# Nanobody variants against a DinB-like protein

The target is a DinB-like domain-containing protein from Sphingobacteriaceae.

Target sequence: MSNLLIQNLVKQLQDVQDGDLWLDENFIKKIDTLTPEQALTRPIPDIHSVAEIVSHLLEWRRDCIRKLQGQKSTLTIESNENWRSNNELKQIGWKKLKDDFYASQYHLIRLIEIRDDAFLAQECGTYTFQALLEGMIHHDLYHLGQIGISIKLLKVHGLLK

Starting nanobody, numbered sequentially along the chain: QVQLQESGGGLVQAGGSLRLSCAASGTISSVVGEGWYRQAPGKEREFVATIISDGSLVYADSVKGRFTISRDNAKNTVYLQMNSLKPEDTAVYYCAVETPRLRSLDYWGQGTQVTVSS

All structures and binding effects here are computed predictions, not experimental measurements.

## Variant 1

Q: What does I52→L/S56→A do in the nanobody's CDR2?

A: It scores far below the starting design, which remains the incumbent. I52 packs against target A103, Y106 and H107, whereas leucine misses A103. Binder position 56 only grazes target H107 either way. Nearby contacts with target R110, L111 and I114 also go, suggesting a disturbed fit along this helix.

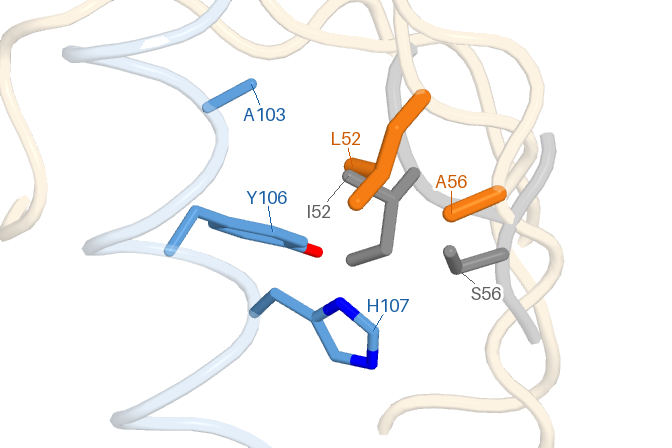
I52→L/S56→A beside target A103, Y106 and H107, with old side chains gray, new ones orange and target residues blue. In every panel, a dashed line is a polar contact in that particular model; a bond that most other predictions lack is treated as absent in the text.

## Variant 2

Q: How does G33→L/S56→A fare?

A: Predicted binding is sharply reduced, and no reliable complex emerges. G33, in CDR1, lies just within reach of target Y106. Glycine has no side chain, so leucine may crowd this spot, though its effect is not isolated.

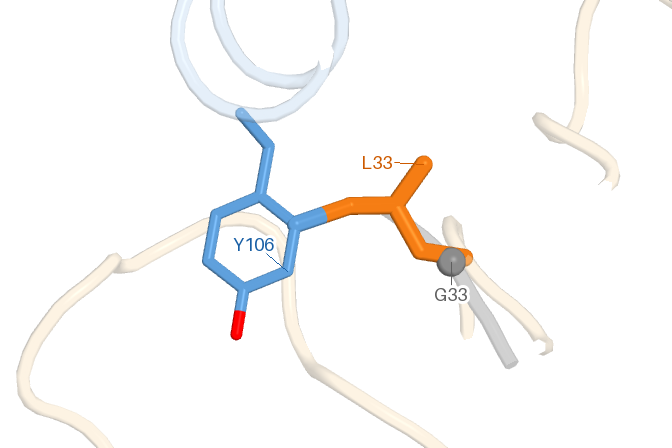
G33→L near target Y106.

## Variant 3

Q: What happens with I52→F/R103→G?

A: The variant scores far below the incumbent, without a dependable binding position. Phenylalanine enlarges a side chain resting on the target helix, while glycine removes the CDR3 salt bridge to target D15. Either could contribute.

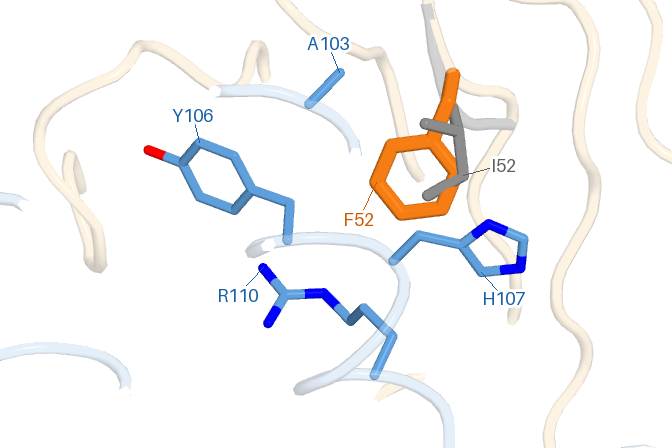
I52→F with target A103, Y106, H107 and R110.

## Variant 4

Q: What comes of P100→A/R103→N in CDR3?

A: Predicted binding is improved, and this becomes the incumbent. Alanine keeps proline's backbone hydrogen bond to target Q17 and its packing on target Y102. Asparagine trades the D15 salt bridge for hydrogen bonds to target D15 and D18, and the backbone of binder L102 also bonds to D18. A short amide may suit this acidic patch, but the two mutations share the credit.

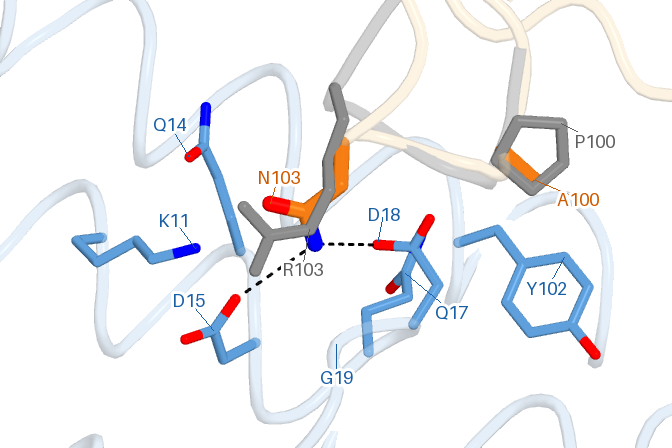
P100→A/R103→N among target K11, Q14, D15, Q17, D18 and Y102.

## Variant 5

Q: How does S56→T/E98→I compare?

A: It scores below the incumbent. Threonine turns a glancing contact with target H107 into packing, and isoleucine, in CDR3, rests on target Y106 as glutamate did. These contacts do not explain the decline.

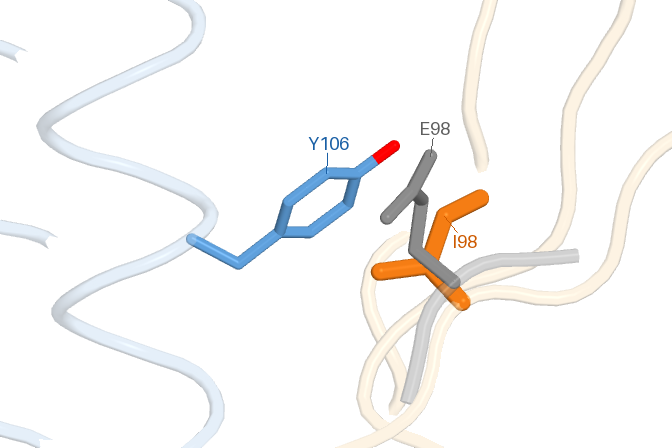
E98→I beside target Y106.

## Variant 6

Q: What is the effect of G33→R/Y59→F?

A: Predicted binding is greatly reduced, with no convincing docked arrangement. Binder Y59, in CDR2, only brushes target I114 and loses just a hydroxyl. The likelier cause is a long, charged arginine replacing glycine beside target Y106.

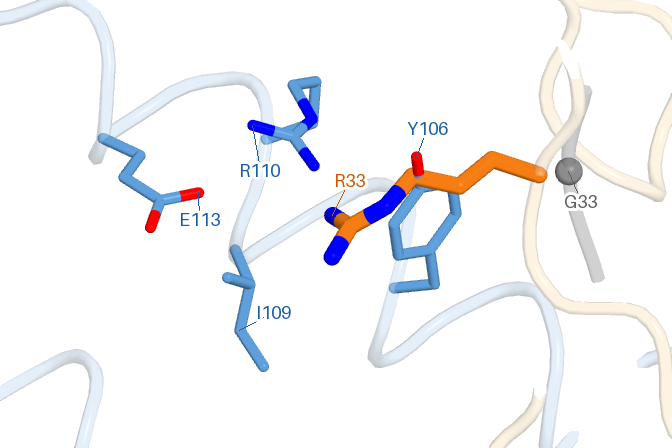
G33→R overlaid on the earlier design's pose, near target Y106, I109, R110 and E113.

## Variant 7

Q: What follows from A100→L/L102→W?

A: The variant lands far below the incumbent. Binder position 100 still packs on target Y102 but loses its backbone bond to Q17. L102 lay against target Q14, Q17, Q105 and Y106 and bonded to D18, whereas tryptophan retains only Q14 and Y106. The added bulk probably unseats CDR3.

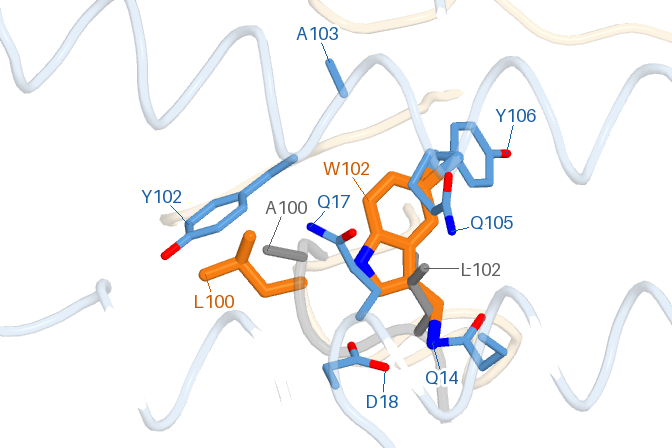
A100→L/L102→W among target Q14, Q17, D18, Y102, Q105 and Y106.

## Variant 8

Q: Where does V58→L/L102→F leave the design?

A: Predicted binding is reduced. Phenylalanine keeps the contacts of binder L102 and adds target I109, while L58, in CDR2, packs on target R110 and L111 as valine did. However, binder F47 loses target I114, and binder T50 loses R110. Larger side chains may fit locally while displacing their neighbours.

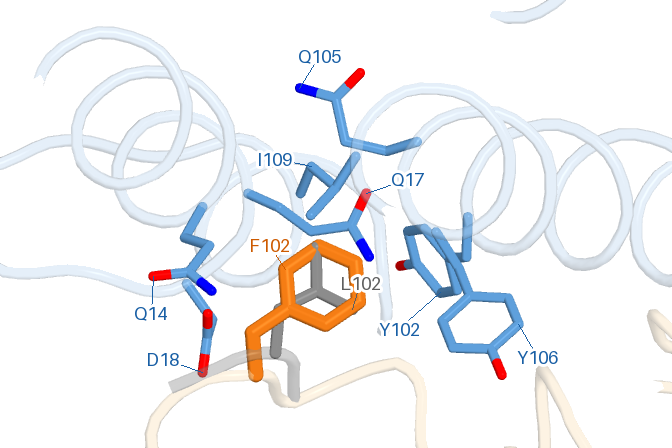
L102→F with target Q14, Q17, D18, Q105, Y106 and I109.

## Variant 9

Q: What does V32→T/A100→M do?

A: It scores well below the incumbent. Threonine, in CDR1, retains valine's packing on target Y102, A103 and Y106, though it brings a hydroxyl there. Methionine loses the backbone bond to target Q17 and merely skims Y102, while binder N103 stops bonding to target D15. Position 100 seems poorly suited to a long side chain.

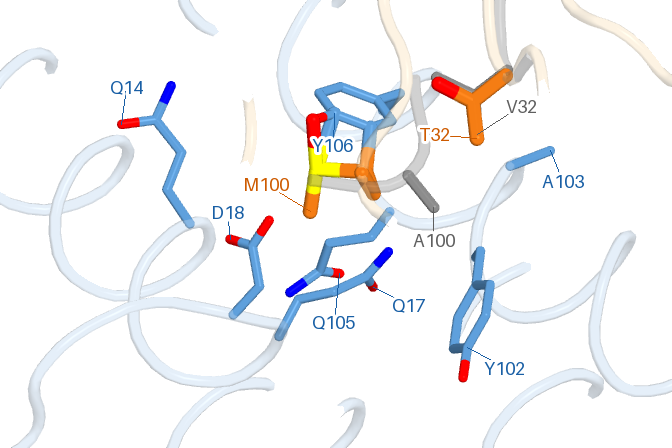
V32→T/A100→M near target Q17, D18, Y102, A103 and Y106.

## Variant 10

Q: How does V58→M/L102→K perform?

A: Predicted binding falls steeply. Methionine keeps valine's contacts with target R110 and L111, but binder F47 and T50 again lose packing. Lysine abandons leucine's site among target Q14, Q17, Q105 and Y106, contacting only D18, and binder A100 loses its bond to Q17. That site apparently prefers a nonpolar occupant.

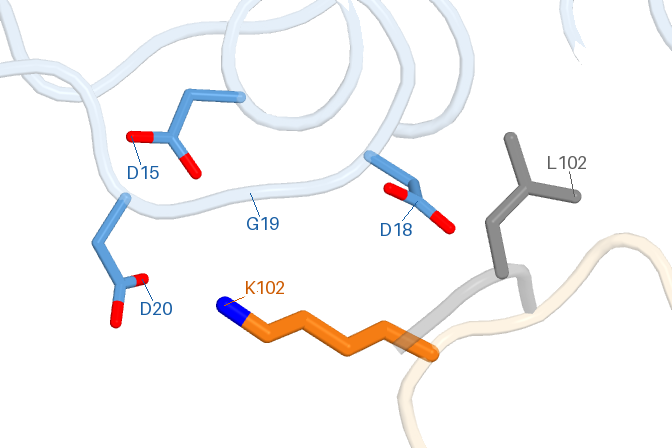
L102→K near target D15, D18, G19 and D20, with the old binder overlaid on the new pose.

## Variant 11

Q: What about G33→D/S56→T?

A: This pair scores far below the incumbent and yields no trustworthy complex. S56→T was compatible with docking in variant 5, which points toward the aspartate. Even a short side chain beside target Y106 may be too much.

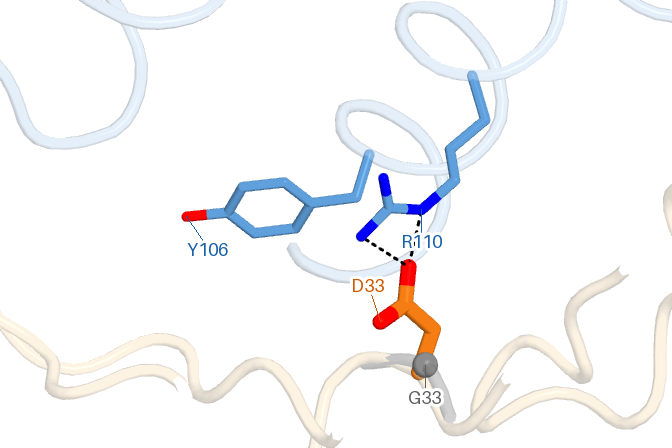
G33→D near target Y106 and R110.

## Variant 12

Q: What results from G33→R/I52→V?

A: Predicted binding is heavily reduced, and the binder's placement is uncertain. Valine shortens a side chain that packed on target Y106 and H107. Still, nonpolar, positive and negative replacements for binder G33 have all accompanied this outcome, suggesting a need for glycine's small size or flexibility.

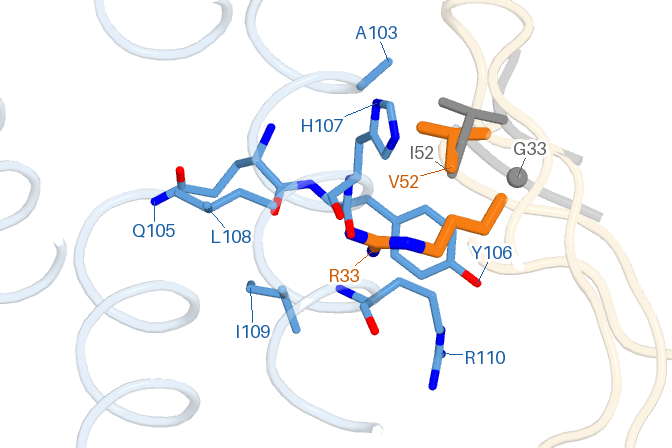
G33→R/I52→V overlaid on the earlier design's pose, near target A103, Y106, H107 and R110.

## Variant 13

Q: How does E98→H/D106→P in CDR3 compare?

A: It scores above the incumbent and takes its place. Histidine packs on target Y106, as glutamate did, and binder position 106 has no consistent target contact before or after, so the contacts leave the gain unexplained. A ring against tyrosine, a stiffer loop or less negative charge could each help.

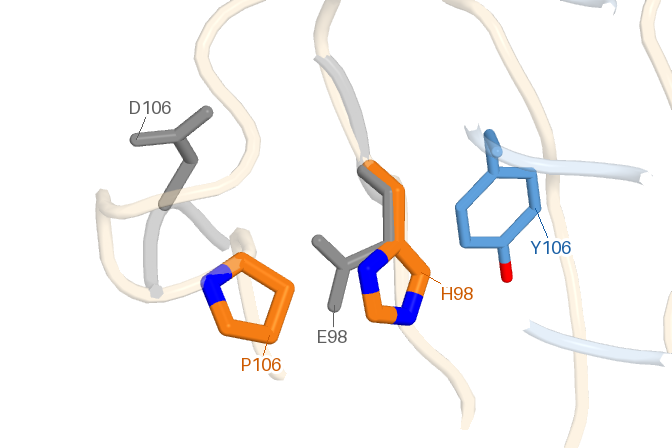
E98→H and D106→P, shown with target Y106.

## Variant 14

Q: What does I52→F/A100→V bring?

A: Predicted binding is reduced. Phenylalanine keeps target Y106 and H107 but exchanges A103 for R110. Valine preserves alanine's contacts with target Q17 and Y102 and adds I28. Both side chains can therefore be accommodated, though perhaps less comfortably than the smaller ones.

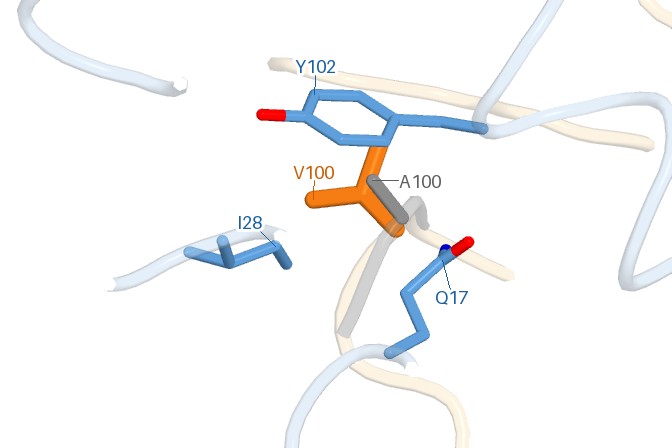
A100→V with target Q17, I28 and Y102.

## Variant 15

Q: How does L102→H/S104→H in CDR3 fare?

A: The variant scores far below the incumbent. H102 loses leucine's packing and only grazes target D18, while H104 loses serine's faint contact with D18. Hydrogen bonds from binder A100 and N103 to target Q17, Q14 and D15 also disappear. As with lysine, a polar replacement for leucine seems to loosen the loop.

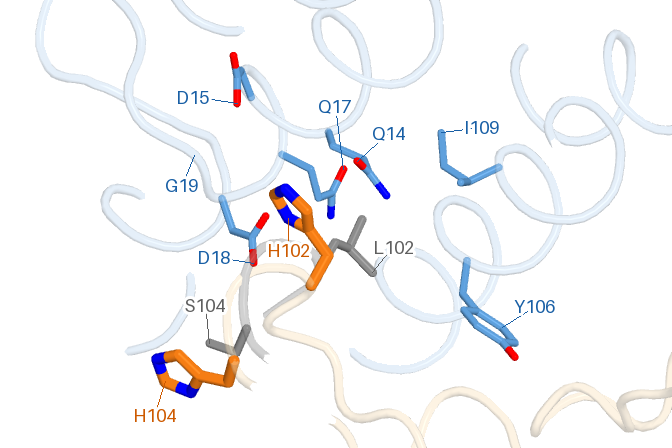
L102→H/S104→H near target Q14, D15, Q17, D18 and Y106.

## The best design

Variant 13 is the best overall, carrying E98→H/P100→A/R103→N/D106→P. It scores above the starting design, and its interface is predicted with confidence.

Final sequence: QVQLQESGGGLVQAGGSLRLSCAASGTISSVVGEGWYRQAPGKEREFVATIISDGSLVYADSVKGRFTISRDNAKNTVYLQMNSLKPEDTAVYYCAVHTARLNSLPYWGQGTQVTVSS

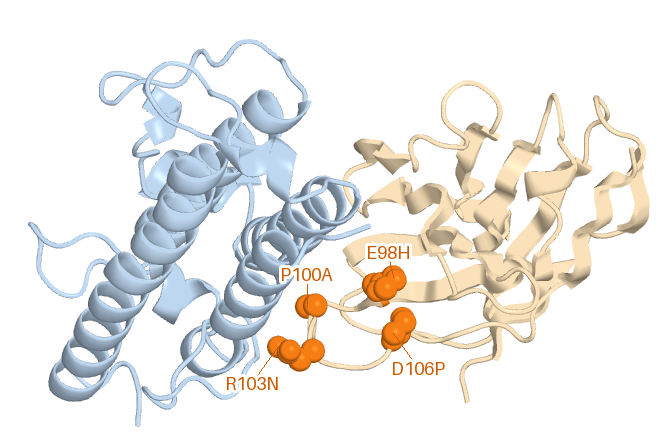
The whole final complex, with the target pale blue, the binder pale orange and side chains that differ from the start as orange spheres.

## What this target wants from a binder

Because mutations came in pairs, preferences at single positions are inferences.

Along the target helix from Y102 to I114, the predictions favor compact nonpolar side chains at binder V32, I52 and V58, with H98 against target Y106 and glycine at 33. Binder T50 hydrogen-bonds to target Y106, while framework Y37 bonds to target R110 and F47 packs on R110 and I114.

In CDR3, they favor a small A100 whose backbone reaches target Q17, a nonpolar L102 among target Q14, Q17, Q105 and Y106, and an N103 amide bonding to target K11, Q14, D15 and D18. P106 accompanies H98 without steady target contact.

They disfavor replacing binder G33, long side chains at 100, polar or very bulky ones at 102, and enlargement at 52 or 58. Extra contacts alone do not ensure better predicted binding.